# Mutating a minibinder against a probable histidinol-phosphatase

The binder covers a surface of loops and short helical stretches on the probable histidinol-phosphatase of Clostridium acetobutylicum. Lysines and arginines are plentiful here, interspersed with acidic and aromatic side chains. Every structure described is a computed model of the complex, and every outcome is a prediction drawn from those models, not a measurement.

Target sequence: MVFDTHLHTLFSTDSKMNIEEAIDAGEKKNLGIIITEHIDLNYPVKGEFVFDIDKYFKEYNKYRSNKVLLGVEIGMGEEIKEQNKSINDKYEFDYVLGSIHLLNGLDLYEKTIYKSSPKKEVFEMYFKTMLACLRCHEYIDSLAHIDYISRYAAYHDGEIYYNEYSDYIDEVLKFIVDREIVIEINTRRLNKKEVCENLMPIYKRYSELGGRFVTIGSDSHYKDSIGLNFKNALKMAENCNLKPVFFEKRLMKYA

Starting binder, 63 residues: MKSKYQLRDELGDVEQDFRQSGFIDTPEGKALFDKITDAQLEDKTAEFAAEAIEELREYEKEN

Modelled complex:
């Protein structure tokens, strides 16, 4: 069974989808789901993008099944590496997804990042930050949306072209292959053929370097987004010889 | 009613559509895109977001 391994419900600051909506949407599309609420401990606005993990398990454990799994999306940061490790070690998540949401302490959504510096400089720093964070978050099961910066980059052309950043991207990909960290195919932008084509070389390179598996996640914040663009993501995985997987109790499972 | 963070999440998708549809290359689209960017710098995002979303969706229907 294919899983949507990346979605947000009421414990995430930016979502109002309840878990029952998420479960129903997954069932209608014949998908398993993994709940991956935000925890970004270094988010610059206090109290935002964090949640009470004890309450999360208390309220959601009754839904936990072979088709509904409980994970977390951890915002990685060198300055919070010990706190993130403690969360990973203390709680019985099925799946731990590691993300880059901040650049130099700023939410990648913030347009000031892009107005103050040219694309090449900012995108190089994004991949350097990603590698630095991975080095102190080796316990994660999967690296989230490698293309997250393209979602918000305020440049005329905000897309990642593999050949322009290959040295930086390859260092990230080599590291996650060496540490057996899976890479996510995030489906959020895959409604556009050009985006699929631009991202394909990254996933092909992951395969060339010895990567064999991907997770597939919609990053849904409402029920209609669950499973969105999965046909394109599954085609990308097949074309790159990458097998879709999910995680249950921190163990990789085949789709 | 959407929170400011839910609205910002939706705007990420809208900004991608601005670029991919070609709306950003029109004078009207560029003006709206710059308005969103300036509103974010001034912490006025919610004030302009609804207008920008409506204008983009209208452009998409016609193009």
């Amino acid at each position: 069974m294919v899983f949507d391994t990346h979605l947000h419900t009421l414990f995430s600051t930016d979502s109002k989808m309840n878990i029952e909506e998420a479960i129903d949407a997954g069932e209608k599309k014949n998908l398993g789901i993994i709940i991956t609420e935000h925890i970004d401990l270094n988010y610059p606005v206090k109290g935002e993008f964090v949640f009470d993990i004890d309450k999360y398990f208390k309220e959601y454990n009754k839904y936990r099944s072979n088709k509904v799994l409980l994970g977390v999306e951890i915002g990685m940061g060198e300055e919070i590496k010990e706190q993130n490790k403690s969360i990973n070690d203390k709680y019985e998540f099925d799946y731990v997804l590691g993300s880059i949401h901040l650049l130099n302490g700023l939410d990648l959504y913030e347009k000031t990042i892009y107005k103050s510096s040219p694309k090449k400089e900012v995108f190089e720093m994004y991949f350097k930050t990603m590698l630095a964070c991975l080095r102190c978050h080796e316990y994660i099961d999967s690296l989230a949306h490698i293309d997250y910066i393209s979602r918000y980059a305020a440049y005329h052309d905000g897309e990642i072209y593999y050949n322009e950043y290959s040295d930086y991207i390859d260092e990230v990909l080599k590291f996650i292959v060496d540490r057996e960290i899976v890479i996510e195919i995030n489906t959020r932008r895959l409604n556009k053929k050009e985006v699929c084509e631009n991202l394909m070389p990254i996933y092909k390179r992951y395969s060339e370097l010895g990567g064999r598996f991907v997770t597939i996640g919609s990053d849904s914040h409402y029920k209609d987004s669950i499973g969105l663009n999965f046909k394109n993501a599954l085609k990308m995985a097949e074309n790159c010889n990458l097998k879709p997987v999910f995680f249950e109790k921190r163990l990789m499972k085949y789709a | 009613m959407k929170s400011k963070y839910q609205l910002r999440d939706e705007l990420g998708d809208v900004e991608q559509d601005f670029r991919q549809s070609g709306f950003i290359d029109t004078p009207e689209g560029k003006a709206l895109f710059d308005k969103i960017t300036d509103a974010q710098l001034e912490d006025k995002t919610a004030e302009f977001a609804a207008e920008a979303i409506e204008e983009l969706r209208e452009y998409e229907k016609e193009n």

The binder's first helix supplies most of the starting interface. Its Tyr5 rests against the target's Thr13, Asp14, Glu48 and Phe49, and its Arg8 pairs with the target's Asp107 and Glu110. A run of binder acids then meets basic target residues: Asp9 and Asp13 reach Arg188, Glu15 reaches Lys111, and Asp17 reaches Lys192. The second helix lies against the target's Tyr109, Lys111, Thr112 and Lys115.

Each design carries mutations in the binder and is compared with the baseline, the best design so far, from which it is made.

1. With arginine in place of Glu15 and asparagine in place of Asp17, the design ranks worse. The original acids form salt bridges with the target's Lys111 and Lys192, and the mutant has no reliably modelled pose. Reversing one charge and removing the other probably spoils the match to these lysines, though the two effects cannot be separated.

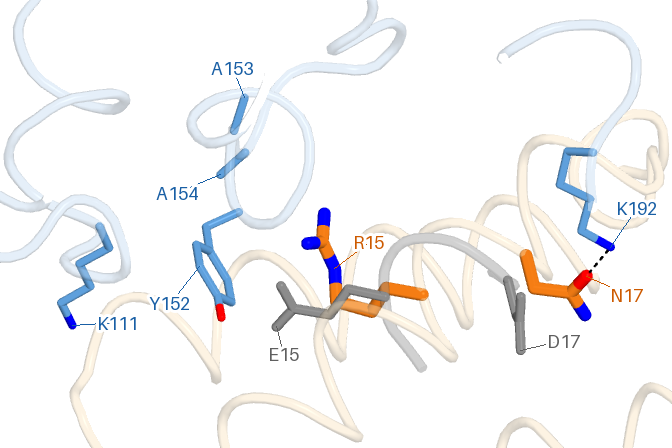
Arginine in place of Glu15 and asparagine in place of Asp17 near target Lys111 and Lys192, with old side chains gray, new ones orange and target residues blue. These views use one predicted model apiece and draw its polar contacts as dashes; only those that persist from model to model count as bonds in the text.

2. Methionine in place of Arg8, tyrosine in place of Gly12 and tyrosine in place of Asp25 have a negative predicted effect. Methionine cannot keep the salt bridges to target Asp107 and Glu110, and a ring at position 12 may crowd target Arg151 and Tyr152, which glycine only grazes. Binder Asp25 has just a marginal contact with target His156. The new pose is uncertain, and no single mutation can be blamed.

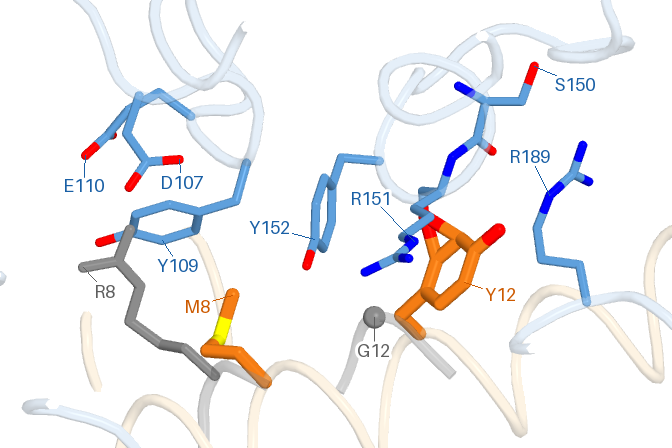
Tyrosine in place of Gly12 and methionine in place of Arg8, with target Asp107, Glu110, Arg151 and Tyr152.

3. With glutamate in place of Gln6, computed binding goes up. Both side chains lie against the target's Asp14 and Lys16, so the contacts alone do not explain the gain. Attraction between the new carboxylate and the lysine is a reasonable guess. This design becomes the baseline.

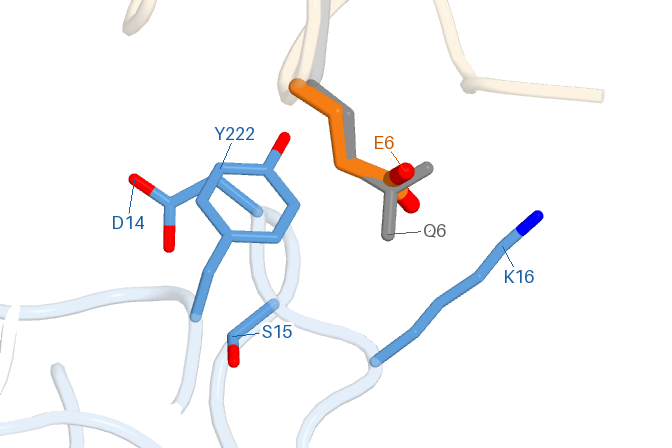
Glutamate in place of Gln6, beside target Asp14 and Lys16.

4. Glutamine in place of Arg8 makes the modelled interface deteriorate. In the baseline, the arginine leans on target Tyr109 and pairs with target Glu110. The mutant cannot be placed with confidence, but a shorter, neutral side chain presumably serves this acidic edge of the site less well.

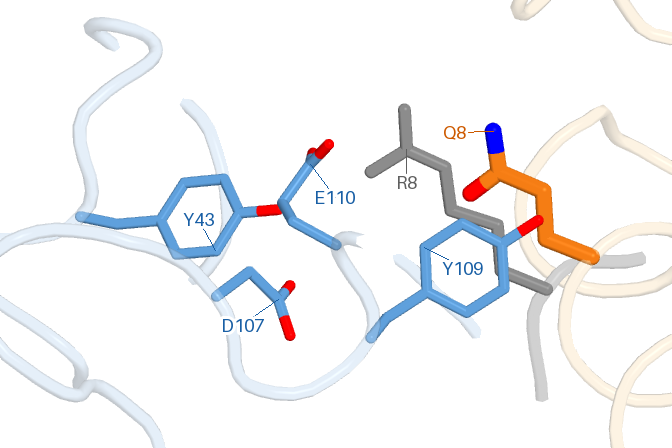
Glutamine in place of Arg8, with target Asp107, Tyr109 and Glu110.

5. The design with serine in place of Glu15 ranks far worse. Serine has neither the reach nor the charge to reproduce the salt bridge to target Lys111, and no dependable pose emerges. Because this mutation comes alone, it points to the glutamate as an important anchor.

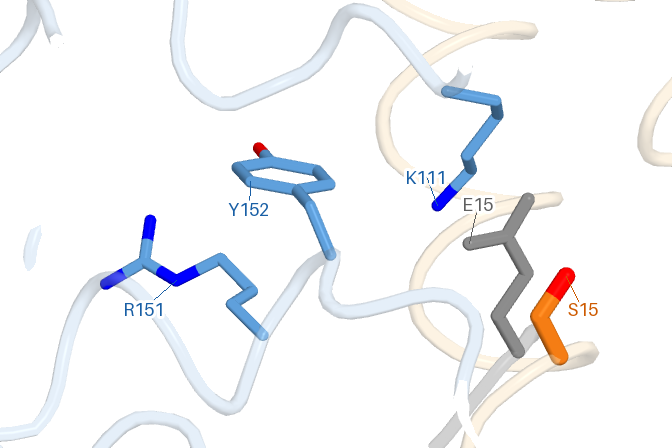
Serine in place of Glu15, near target Lys111, Arg151 and Tyr152.

6. With aspartate in place of Gly12 and lysine in place of Gln20, computed binding goes down. The baseline's Gln20 hydrogen-bonds to target Glu159 and lies against target Lys192, which could repel an incoming lysine. Aspartate may also need more room than position 12 offers. Without a trustworthy pose, both explanations remain open.

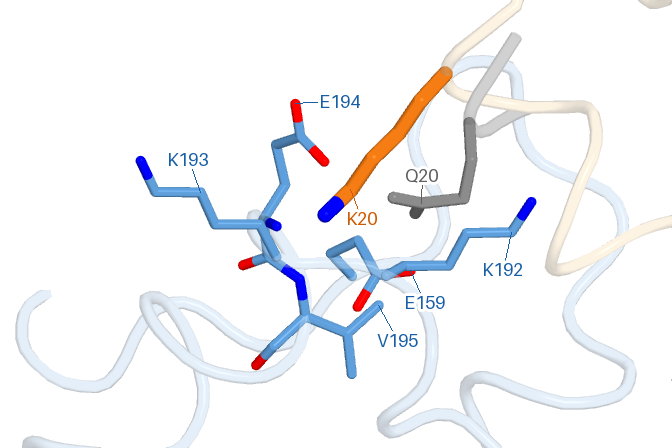
Lysine in place of Gln20, laid onto the earlier design's pose near target Glu159 and Lys192.

7. For aspartate in place of Glu6, leucine in place of Phe33 and methionine in place of Leu41, the predicted effect is negative. Binder Glu6 touches target Asp14 and Lys16, binder Leu41 sits against target Thr112 and Lys115, and Phe33 has no consistent partner on the target. A shorter acid or altered packing of the second helix could be responsible, but the mutant's placement is too uncertain to tell.

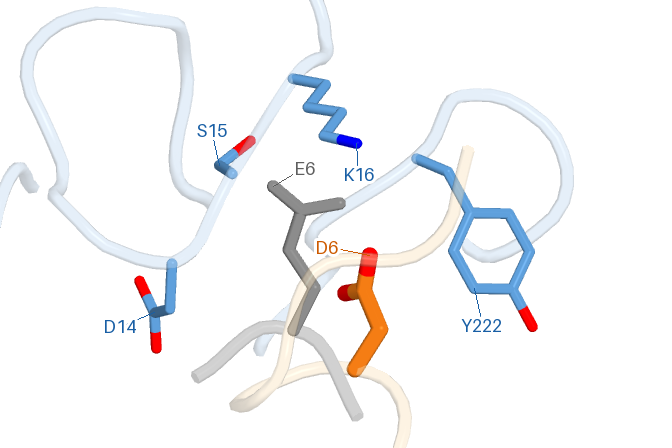
Aspartate in place of Glu6, beside target Asp14 and Lys16.

8. With aspartate in place of Gln16 and glutamine in place of Thr37, the modelled interface improves. Where Gln16 simply rests on target Arg189, the aspartate adds salt bridges to both Arg189 and Lys192, despite approaching the target's acidic Glu159. Position 37 keeps its contact with target Lys111 and trades Lys115 for Ala154, while binder Gln40 loses a hydrogen bond to target Tyr109. The new charge pairs offer a plausible explanation, although neither mutation is tested alone. Both pass into the baseline.

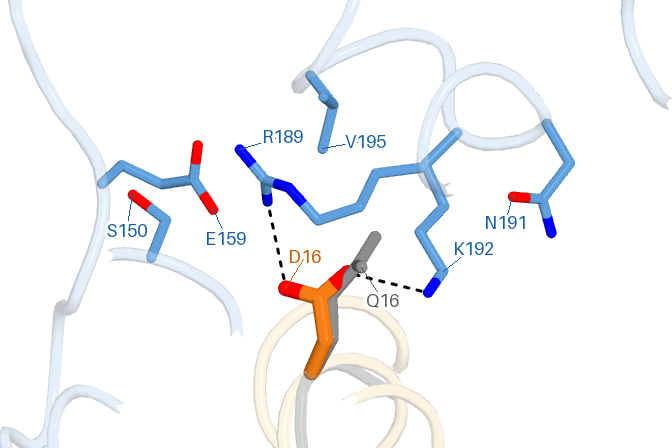
Aspartate in place of Gln16, among target Glu159, Arg189 and Lys192.

9. Phenylalanine in place of Arg19 sends computed binding sharply down. The arginine hydrogen-bonds to the target backbone at Ala153 and Tyr155, whereas the mutant finds no convincing pose. A phenyl ring has no donors for backbone carbonyls, which probably makes it a poor partner for this loop.

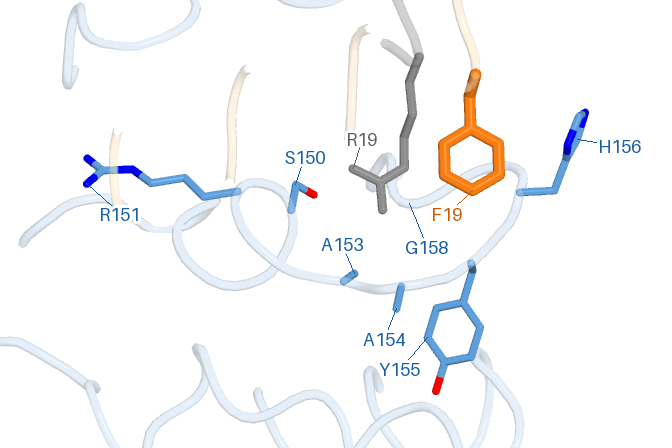
Phenylalanine in place of Arg19, with target Ala153, Ala154 and Tyr155.

10. Lysine in place of Tyr5 has a strongly negative predicted effect. The tyrosine nestles among the target's Thr13, Asp14, Tyr43, Glu48 and Phe49. The lysine's contacts cannot be established, but a flexible, charged chain seems unable to replace a broad ring in this partly aromatic patch, even with acids nearby.

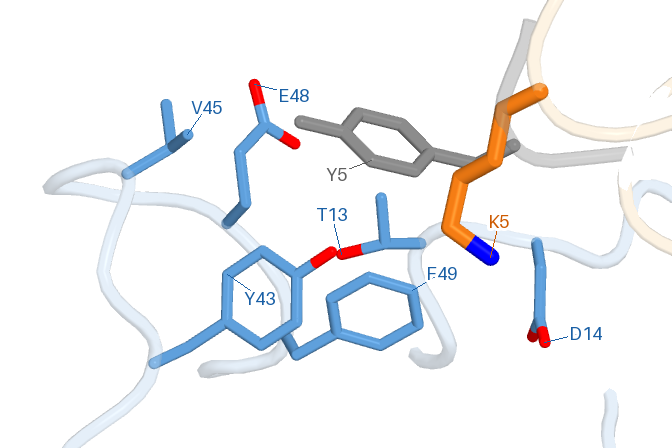
Lysine in place of Tyr5, laid onto the earlier design's pose among target Tyr43, Glu48 and Phe49.

11. With alanine in place of Gly12 and aspartate in place of Glu15, the design ranks far worse. These are small chemical changes, yet they leave the pose unresolved. Aspartate keeps the charge but may fall short of target Lys111, and even a methyl group at position 12 may press on target Arg151 and Tyr152. Either could account for the loss.

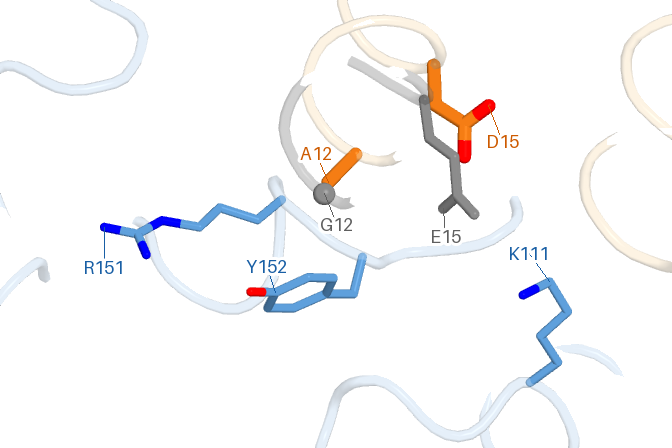
Alanine in place of Gly12 and aspartate in place of Glu15, with target Lys111, Arg151 and Tyr152.

12. Given isoleucine in place of Asp17, the modelled interface deteriorates severely. The aspartate forms a salt bridge with target Lys192, which a branched hydrocarbon cannot do. No reliable arrangement is found for the mutant, consistent with that charge pair helping to seat the first helix.

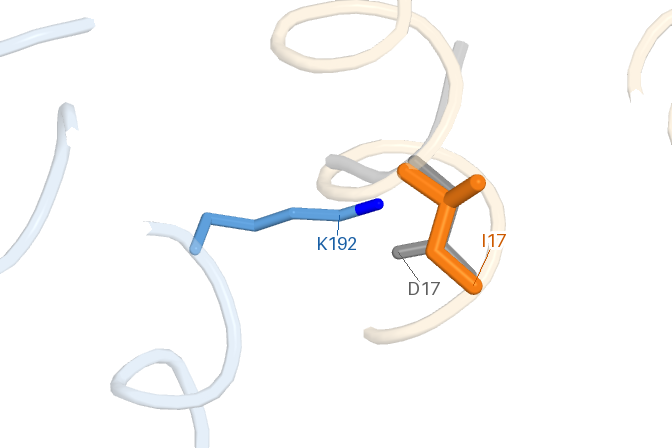
Isoleucine in place of Asp17, next to target Lys192.

13. Arginine in place of Glu6, together with lysine in place of Gln37, takes computed binding a long way down. In this baseline, Glu6 has a salt bridge to target Lys16, and Gln37 touches target Lys111 and Ala154. Each mutation thus puts positive charge near a target lysine. Repulsion is a likely cause, though the new pose is too doubtful to confirm it.

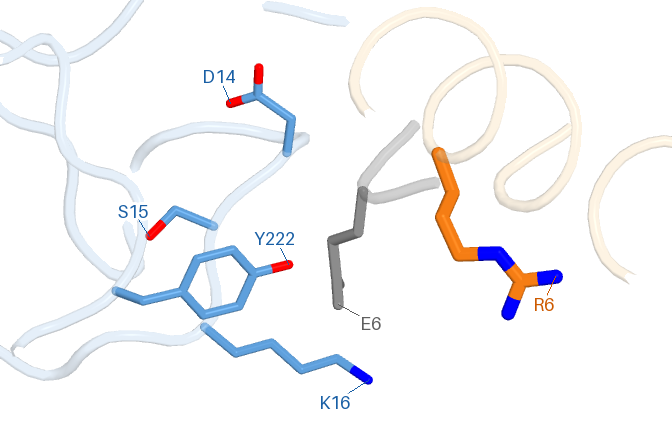
Arginine in place of Glu6, laid onto the earlier design's pose beside target Asp14 and Lys16.

14. The design carrying serine in place of Asp9 and leucine in place of Gly12 ranks far worse. Although close to the target's Asp14, binder Asp9 pairs with target Arg188 and rests against His221. Serine gives up that charge, while leucine adds bulk beside target Arg151 and Tyr152. The complex is not modelled with confidence, and their shares of the loss are unknown.

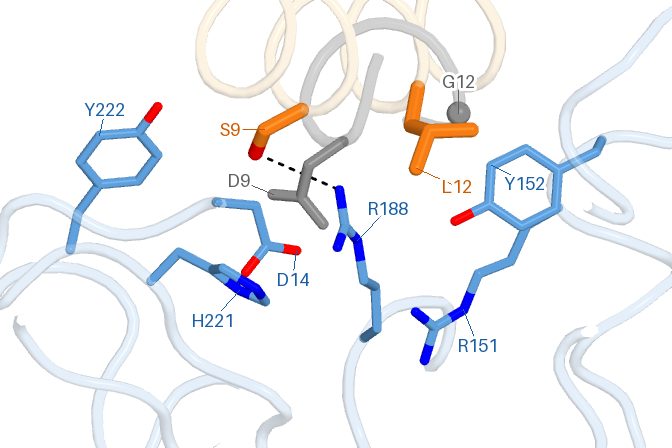
Serine in place of Asp9 and leucine in place of Gly12, with target Arg151, Tyr152, Arg188 and His221.

15. With glutamine in place of Glu6, tyrosine in place of Phe33 and threonine in place of Gln37, the predicted effect is strongly positive. Two of these restore starting residues: Gln6 gives up the salt bridge to target Lys16, and Thr37 hydrogen-bonds to target Lys115. The new Tyr33 only brushes target Ala153 and Ala154. Elsewhere, binder Arg8 regains target Asp107, and binder Asp16 meets target Arg151 but loses its bridge to Lys192. Binder Arg19 loses its hydrogen bonds to target Ala153 and Tyr155 and comes near the like-charged Lys111. These mixed changes do not readily explain so large a gain, and no one mutation can take the credit. All three enter the baseline.

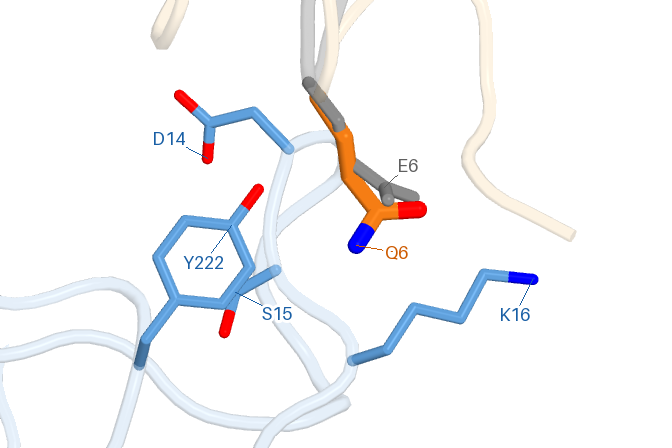
Glutamine in place of Glu6, beside target Asp14 and Lys16.

16. Aspartate in place of Ser21 leaves computed binding essentially unchanged. A hydrogen bond to target Lys192 becomes a salt bridge, and binder Glu10 gains a hydrogen bond to target Tyr222. The lysine already pairs with binder Asp17, so another acid may add little. The baseline keeps its serine.

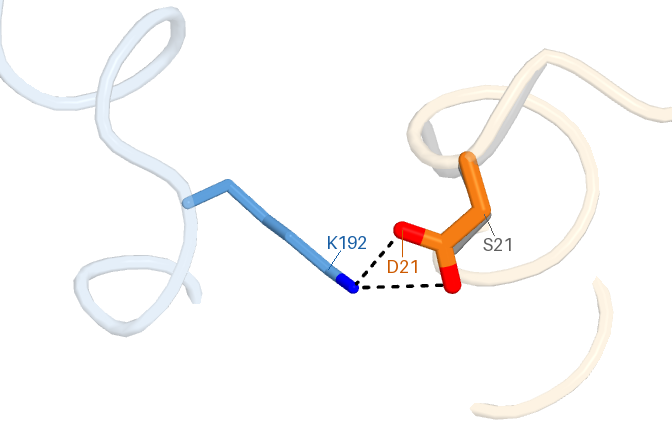
Aspartate in place of Ser21, next to target Lys192.

17. With tyrosine in place of Asp9, the design ranks far worse. The tyrosine lies against target Arg188, His221 and Tyr222 and hydrogen-bonds to the backbone of target Asp219, but the salt bridge to Arg188 is gone. Among other shifts, binder Asp16 regains target Lys192 while binder Ser21 loses it. The added packing apparently cannot make up for the lost charge pair and the accompanying rearrangement.

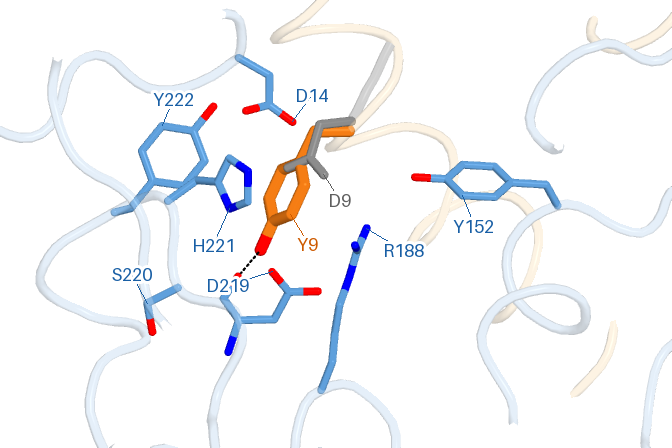
Tyrosine in place of Asp9, among target Arg188, Asp219, His221 and Tyr222.

18. Valine in place of Leu11 causes the modelled interface to deteriorate greatly. Valine settles against target Tyr109, which leucine only skims, and binder Gln40 gains contact with the same ring. However, binder Arg8 loses its bridge to target Asp107, and binder Asp16 trades target Arg151 for Lys192. The local contacts do not explain the size of the loss; a beta-branched residue may destabilize the helix or shift how it sits.

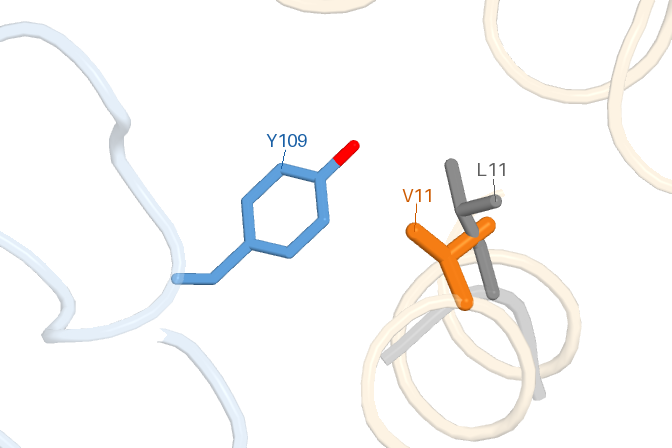
Valine in place of Leu11, beside target Tyr109.

The best design overall is design 15, which ranks far better than the start and has a confidently predicted interface. Positions 6 and 37 have returned to their original residues, leaving only aspartate in place of Gln16 and tyrosine in place of Phe33.

Final binder: MKSKYQLRDELGDVEDDFRQSGFIDTPEGKALYDKITDAQLEDKTAEFAAEAIEELREYEKEN

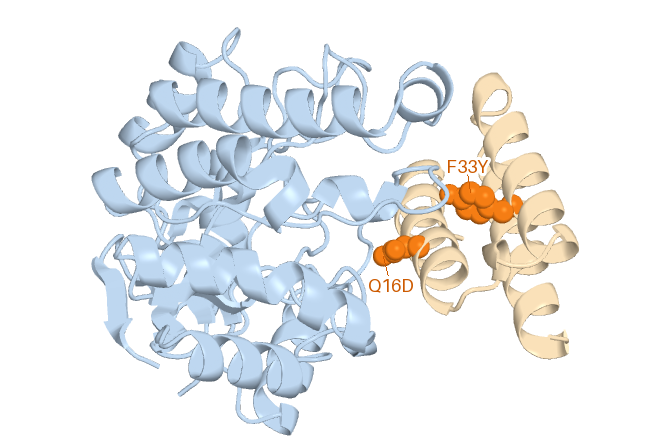
The whole final complex, with the target pale blue, the binder pale orange and its changed side chains, Asp16 and Tyr33, as orange spheres.

The predictions favor a first helix that presents acids to the target's basic residues: Asp9 and Asp13 to Arg188, Glu15 to Lys111, Asp16 to Arg189, and Asp17 to Lys192. They also favor an aromatic ring at binder position 5 against target Tyr43 and Phe49, arginine at 8 for target Asp107 and Glu110, and arginine at 19 to donate hydrogen bonds to the target backbone, at Ser150 and Arg151 in the final model. On the second helix, Thr37, Asp38, Gln40 and Leu41 bring polar, acidic and hydrophobic contacts to the target's stretch from Tyr109 to Lys115. Binder Asp16 and Tyr33 are favored together, with their separate contributions unknown.

The models argue against removing the binder's acids at 9, 15 and 17, placing positive charge beside target lysines, or exchanging Leu11 for valine. Glycine is the cautious choice at 12, since every replacement ranks worse, though always alongside other mutations. Extra contacts alone do not ensure better computed binding, particularly when they cost an existing salt bridge.